Redesigning a minibinder against a MYND-type domain-containing protein from Xylariales

The binder covers a surface made mostly of loops on the target, a MYND-type domain-containing protein from Xylariales. Exposed hydrophobic side chains lie there among arginines and acidic residues. The binder is a 66-residue miniprotein with two helices. All structures and binding effects described here are computed, and none is measured.

Target sequence: MALEAKPQSFQDREFFPSFRDCPHERLWDDRYFVDTDDTSATNRKHWCLLGEIIEANTIVRPRIVAKDFRGDQFVIAFYPDDPNDMPRLLKNFKIGNTITIFYALIHPFLDGTIGVRVEDSDEVLIIPLKLNDVVEMNKEVIKYIPGGNAQRKCHGCDIDKEDLNKCGGCTLFHYCNKDCQTKAWNEKDHKKFCKVLKEKSVRDMHFLNYETYECSITFT

Starting binder: SKSEKFLKKIKRRIKNDFLELIDAILFAKKNNDPEDAKEKIKKKVERFIESVEDDLEELKKFLKKQ

The two are predicted to dock like this:
């Protein structure tokens, strides 16, 4: 399912809103929620807030200041239902990495700031790339992985062919031969992106069907 | 059930609002003179009370829909 699906653009604002365009914690939002005839809402679709980490500290609780694609800053504080998720997140808890928060809601903190309070920590992933690099990685995935039954495109030379060799690392990009692999490595940033795309969670973000919510995406 | 899902949501929110209050108290005490800490804690308790009042209002709406 995932690898035959067409990859999602991380610049589609319907699914990747800015912080200010995320739904508010206590307000109904027709974009993202379906009314079920009681006080409980069901998600209509998937959405994800992307932010580049610009501050990270643990004075009292793990806390991040992140900046979205507009340059707007927001606080992220972690109140996980299961604290055993925190070691995975803390591994990449560094300035310059990109945090991804699925189903983000705007939360008014008690100190008067607004941000995101993370409770479902298994719906959060931290990617060890700057935000611009995450976007460039996504653009490369979209360019070379067409979805459906379309022919694969060589990452090195851009030729559409049926019999291309799959990258043994990331399993997403293909190439004609060793020379084309070297070209992609040197000229298309494949080395940097391959390392990150090896992670199933990162690939899953690309191939999720954002339009249709069946269950939450979760990361291990 | 839908009722259980709603009540679980409200429970989680109250719990985490309270944890947030505890964190704010600890931070205020660590980083301020006792008198400044008192004032900051008062303001945060007031905001916490407002949050709980909002939660009670959601519970009232839930009862009306039953």
């Amino acid at each position: 399912m995932a690898l035959e699906a067409k990859p999602q653009s991380f610049q589609d604002r319907e699914f990747f809103p800015s912080f200010r365009d995320c739904p508010h914690e206590r307000l109904w939002d027709d974009r993202y929620f379906v009314d079920t005839d009681d006080t409980s809402a069901t998600n209509r679709k998937h959405w994800c807030l992307l932010g580049e980490i610009i501050e990270a500290n643990t004075i009292v609780r793990p806390r991040i200041v992140a900046k979205d694609f507009r340059g707007d800053q927001f606080v992220i504080a972690f109140y996980p239902d299961d604290p055993n998720d925190m070691p995975r997140l803390l591994k990449n808890f560094k300035i310059g990495n990109t945090i991804t928060i699925f189903y983000a809601l705007i939360h008014p903190f008690l100190d008067g700031t607004i941000g995101v309070r993370v409770e479902d920590s298994d719906e959060v992933l931290i990617i060890p790339l700057k935000l611009n690099d995450v976007v460039e990685m996504n653009k490369e995935v979209i360019k070379y992985i067409p979805g459906g039954n379309a022919q694969r495109k060589c990452h090195g030379c851009d030729i559409d062919k049926e019999d291309l060799n799959k990258c043994g690392g990331c399993t997403l990009f293909h190439y004609c031969n060793k020379d084309c692999q070297t070209k992609a490595w040197n000229e298309k940033d494949h080395k940097k992106f391959c390392k990150v795309l090896k992670e199933k969670s990162v690939r899953d973000m690309h191939f999720l069907n954002y339009e249709t919510y069946e269950c939450s995406i979760t990361f291990t | 059930s839908k009722s259980e899902k709603f009540l679980k949501k409200i429970k989680r929110r109250i719990k985490n609002d309270f944890l947030e209050l505890i964190d704010a108290i600890l931070f205020a005490k660590k980083n301020n003179d006792p008198e400044d800490a008192k004032e900051k804690i008062k303001k945060k308790v007031e905001r916490f009370i407002e949050s709980v009042e909002d939660d009670l209002e959601e519970l009232k709406k839930f009862l009306k829909k039953q």

In the starting model, the binder's first helix runs past the target's acidic D81, E119 and D120, its basic R61 and R117, and its hydrophobic Y79, F109 and L110. The second helix also meets L110, then continues past target R26. Every replacement is made in the binder and compared with the running best, which at first is the starting design.

Trial 1 makes R12Q/R13E/F48W, and predicted affinity falls sharply. Originally, R12 on the first helix forms salt bridges with target D81, E119 and D120, R13 lies against target R26, and F48 on the second helix grazes target L110. The variant cannot be placed reliably on the target, so its new contacts are unknown. Removing positive charge beside an acidic patch may contribute, but the replacements cannot be separated here.

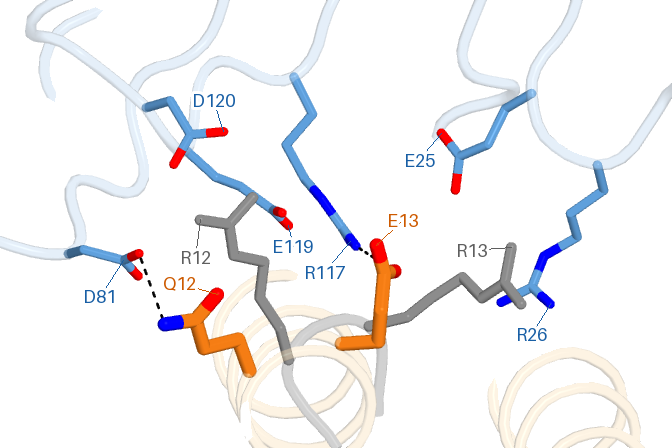
R12Q and R13E near target R26, D81, E119 and D120, with old side chains in gray, new ones in orange and target residues in blue. In every panel, a dashed line is a polar contact in that particular model; a bond that most other predictions lack is treated as absent in the text.

Trial 2 tries S51A on the second helix, with predicted affinity about unchanged. Serine hydrogen-bonds to target R26 through both side chain and backbone, whereas alanine hardly reaches it. Binder E58 also loses its salt bridge to R26, suggesting that these polar contacts add little overall. The running best keeps S51.

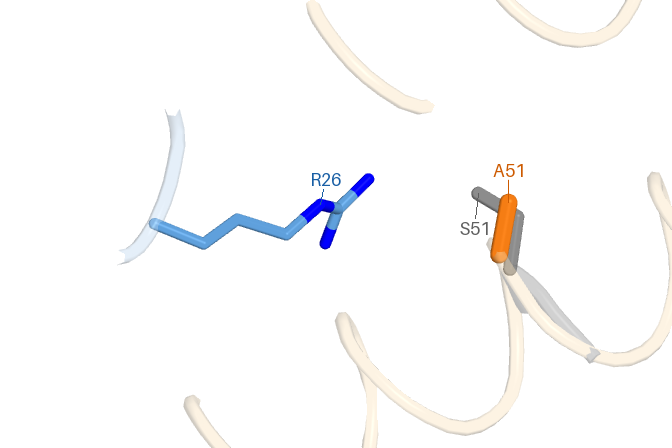
S51A beside target R26.

With N16R/K65Y in trial 3, predicted affinity drops steeply. N16, on the first helix, rests against target R117 and hydrogen-bonds to E119. Arginine there makes salt bridges to D81 and E119 and a hydrogen bond to the Y79 backbone. Near the binder's C-terminus, K65 brushes target D38 and T39, while tyrosine finds no lasting partner. The contacts look richer and do not explain the loss, a reminder that more contacts need not mean a better design.

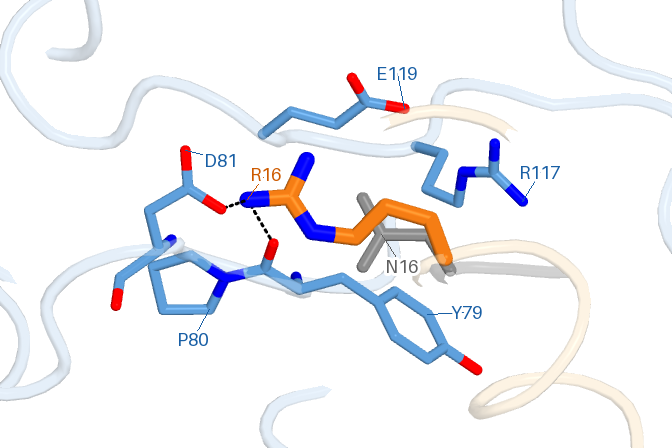
N16R among target Y79, D81, R117 and E119.

Trial 4, R47K, leaves predicted affinity roughly level. From the second helix, arginine lies against target L110 and hydrogen-bonds to the backbone of F109 and L110. Lysine keeps the charge but only skims L110. Arginine's particular hydrogen bonds therefore seem dispensable, though nothing is gained and the replacement is not kept.

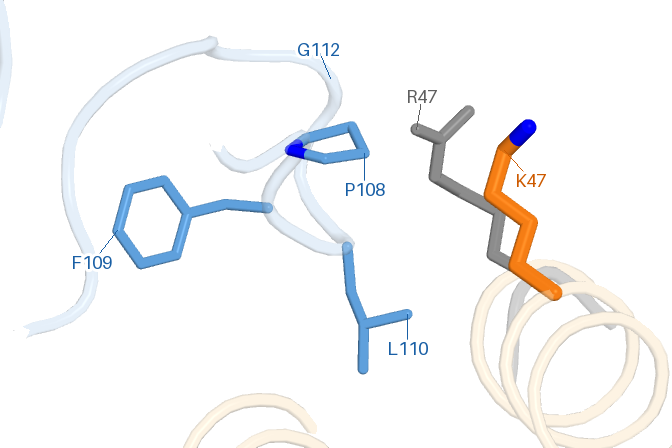
R47K next to target F109 and L110.

In trial 5, R12I lowers predicted affinity. Isoleucine touches target D81 but cannot form arginine's salt bridges to D81, E119 and D120. An uncharged side chain is probably a poor match for this cluster of carboxylates.

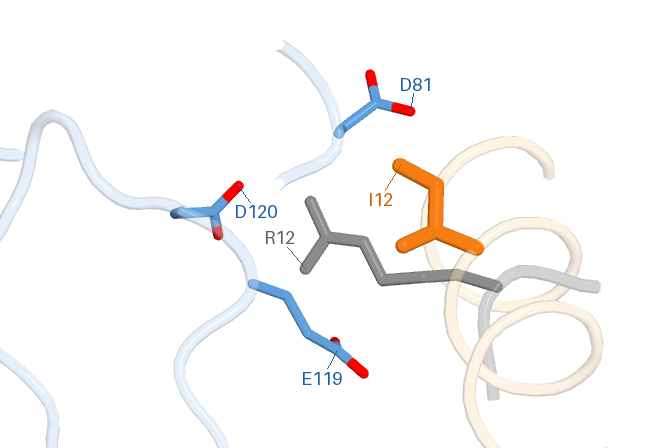
R12I facing target D81, E119 and D120.

Trial 6 makes R12Q alone, and predicted affinity falls. Glutamine hydrogen-bonds to target D81 and stays in contact with E119, but the salt bridges are gone. Since both a hydrophobic and a neutral polar replacement do worse, the positive charge is likely what matters. R12 stays.

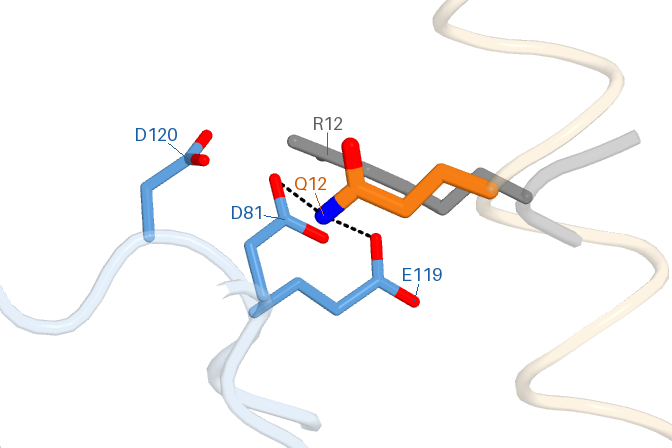
R12Q with target D81, E119 and D120.

Trial 7 combines K5Q/R13Y/K65R, and predicted affinity falls a long way. Near the binder's ends, glutamine loses K5's faint contact with target S40, and R65 only brushes T39. Y13 still lies against target R26 and removes the pairing of positive charges there. However, binder R12 loses its salt bridge to E119, E58 loses its bridge to R26, and N16 leaves R117. These shifts may contribute, but no single replacement can be blamed.

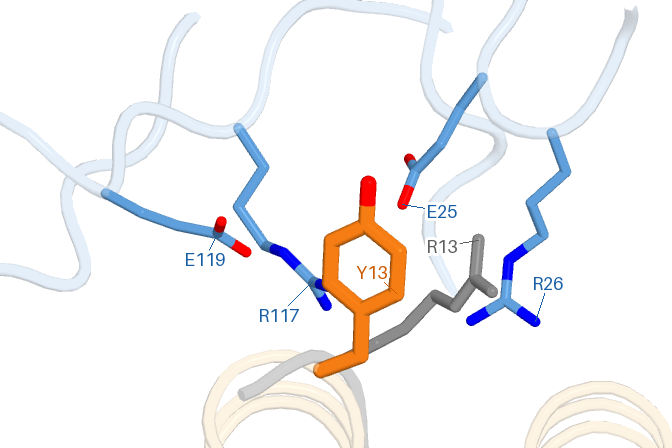
R13Y near target E25, R26, R117 and E119.

Predicted affinity also falls with R13A in trial 8. Alanine gives up arginine's contact with target R26 and only grazes R117, while binder S51 loses its backbone hydrogen bond to R26. Two neighbouring arginines might look like a flaw, yet no variant lacking R13 has done better. Arginines can stack, and target E25 is nearby, which may offset the repulsion.

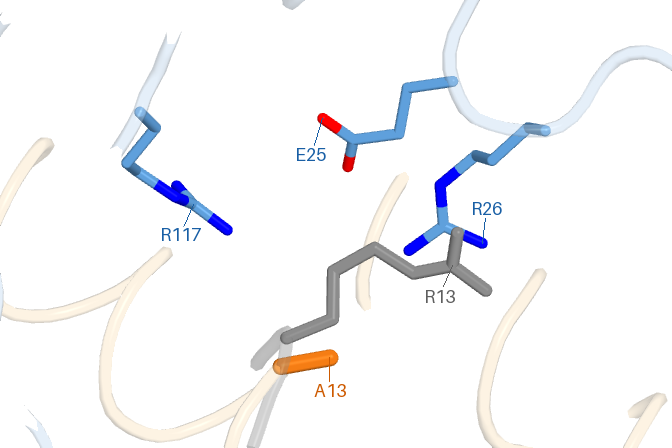
R13A near target E25, R26 and R117.

Trial 9 introduces D17Q on the first helix, and predicted affinity holds about steady. A hydrogen bond to target R117 takes the place of a salt bridge, and binder K2 gains a salt bridge to target D37. A neutral polar partner appears sufficient here, perhaps because binder E20 also pairs with R117. The running best retains D17.

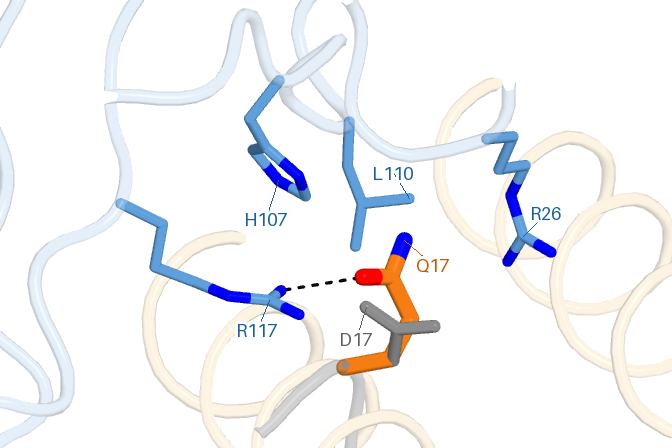
D17Q beside target R117, with H107 and L110.

For E20Q/D23K/D55E in trial 10, the fall in predicted affinity is large. E20, midway along the first helix, normally nestles against target Y79, F109 and L110, hydrogen-bonds to H107 and the L110 backbone, and pairs with R117. D23 pairs with target R61 and hydrogen-bonds to Y79, while D55 on the second helix pairs with R26. The variant yields no trustworthy complex. Neutralizing E20 and placing a positive charge beside R61 are plausible causes, though neither is tested alone.

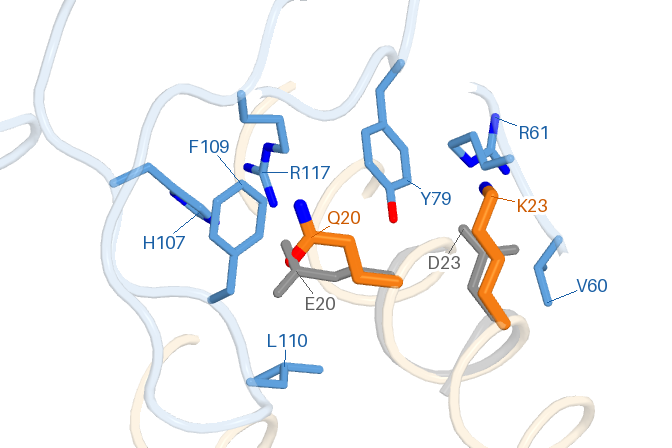
E20Q and D23K, laid onto the earlier design's pose, with target R61, Y79, H107 and R117.

Trial 11, N16R/E20M/F62R, sends predicted affinity far down. Methionine cannot reproduce E20's charged network, and arginines replace both N16, beside target E119, and F62, which rests on target T39. Again the binding mode is too uncertain to give new contacts. Both variants lacking E20 fare badly, but N16R has also appeared in another poor variant, so the cause remains open.

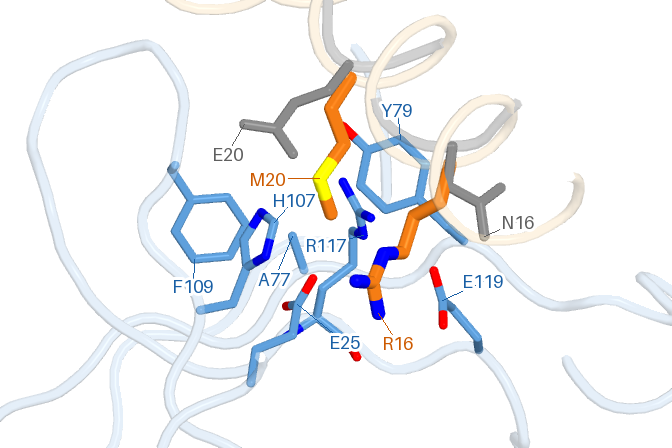
N16R and E20M, laid onto the earlier design's pose, with target Y79, H107, R117 and E119.

Trial 12 makes A24S, and predicted affinity rises. Alanine at this first-helix position has no consistent target contact, while serine just reaches L110. Elsewhere, binder N16 and K44 lose contact with target R117 and D111, respectively. The added hydroxyl may subtly adjust the fit, but the contacts offer no clear explanation. This design becomes the running best.

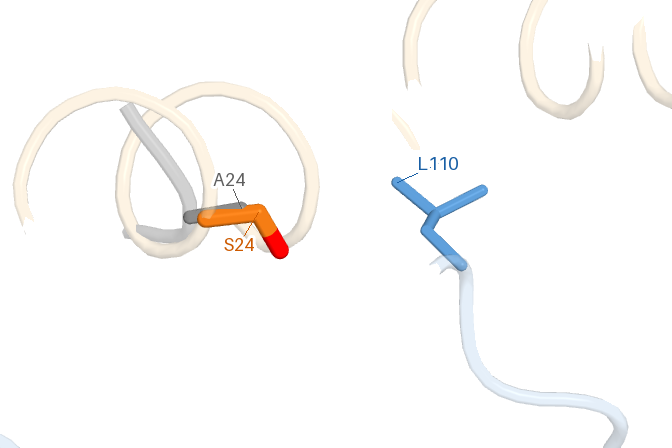
A24S beside target L110.

D54P, in trial 13, brings predicted affinity down. In the running best, D54 lies against target R26, which proline scarcely touches. Binder S51 also loses a hydrogen bond to R26, and E58 its salt bridge. Proline lacks the backbone NH needed for helical hydrogen bonding, so it probably distorts this stretch of the second helix. D54 is retained.

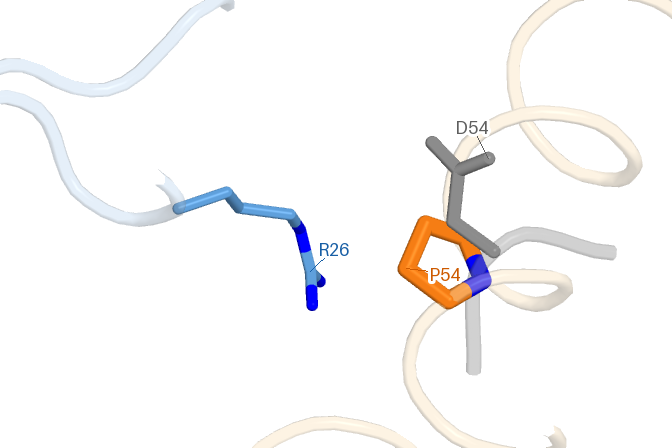
D54P next to target R26.

Trial 14 brings together K42I/R47N/E58K on the second helix, and predicted affinity falls. Position 42 makes no sustained target contact either way. N47 preserves arginine's contact and backbone hydrogen bond with target L110 but no longer reaches G112. K58 trades the salt bridge with target R26 for a hydrogen bond to the E25 backbone, and binder R13 moves off R26. Reversing a charge beside R26 is a possible cause, though it is not isolated. The set is dropped.

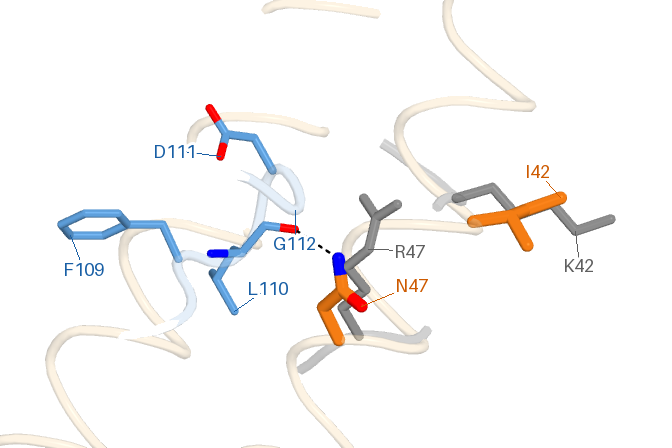
R47N and K42I, with target F109, L110, D111 and G112.

With K44L/D54L in trial 15, predicted affinity rises. Lysine at 44 touches target L110, and leucine touches both L110 and D111. L54 stays against target R26, as aspartate did. Binder F48 also settles against L110, and D23 against target V60. Leucine favors helices and can cover both another leucine and the hydrocarbon part of an arginine, so either replacement could help. Both join A24S in the running best.

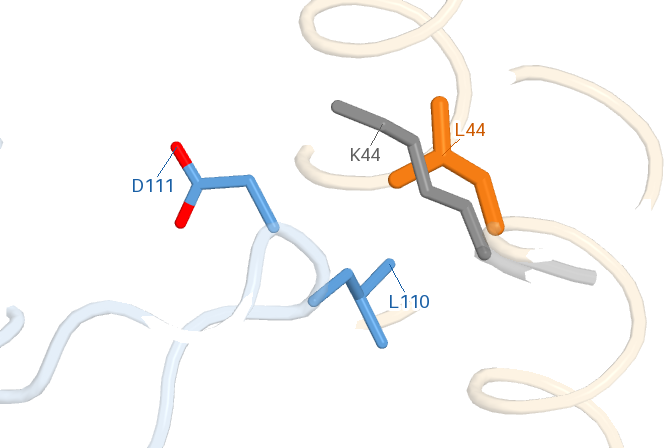
K44L beside target L110 and D111.

Trial 16 applies F18T/L44I/R47N, and predicted affinity rises. Position 18 on the first helix has no regular target contact before or after. I44 keeps leucine's contact with target L110 but lets go of D111, and N47 maintains arginine's contact and backbone hydrogen bond with L110. Binder R13 gains a salt bridge to target E25, while K2 loses one to D37. The gain cannot be assigned to one replacement, but R47N, also part of the poorer trial 14, is evidently compatible with an improved design. All three are kept.

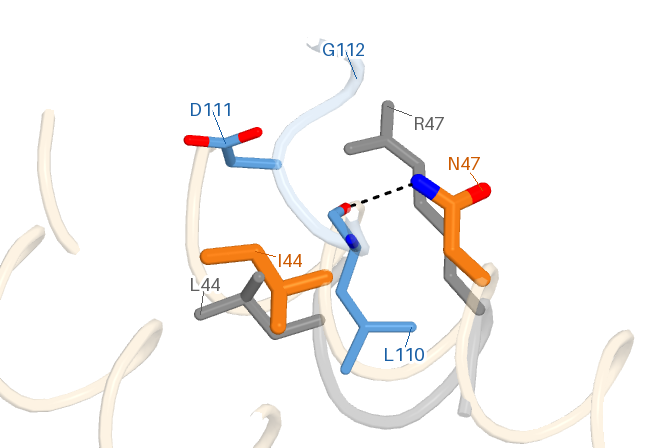
R47N and L44I with target L110, D111 and G112.

This last design is the best overall. It carries F18T/A24S/K44I/R47N/D54L relative to the start, its modelled interface is confident, and its predicted affinity is far higher.

Final binder: SKSEKFLKKIKRRIKNDTLELIDSILFAKKNNDPEDAKEKIKKIVENFIESVELDLEELKKFLKKQ

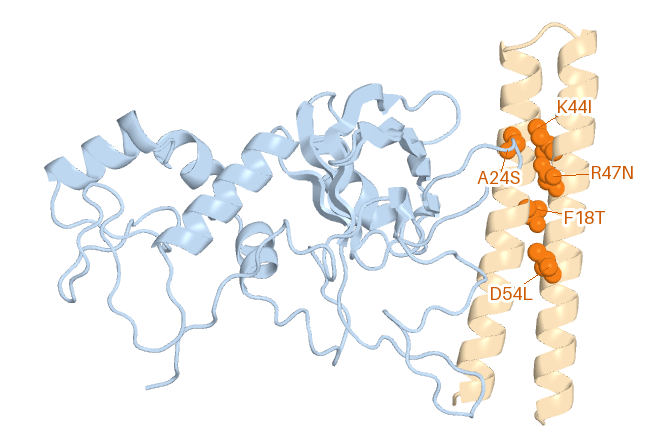
The final complex, with the target in pale blue, the binder in pale orange and side chains that differ from the start as orange spheres.

The predictions favor a binder that keeps R12 facing the target's acidic D81, E119 and D120, and R13 beside target E25 and R26. They also support retaining N16 at target E119, E20 at H107 and R117, and D23 at R61, although that evidence comes only from combined replacements. Position 17 accepts an acidic or neutral polar partner for R117.

Around target L110, the favored design has a small serine at 24, hydrophobic L21, I44 and F48, and an asparagine at 47 that reaches the target's backbone. At target R26, it combines leucine at 54 with acidic D55 and E58, while 51 tolerates serine or alanine. The predictions argue against removing the charge at 12, shrinking 13 to alanine or putting proline at 54, and less directly against placing lysines opposite the target's arginines.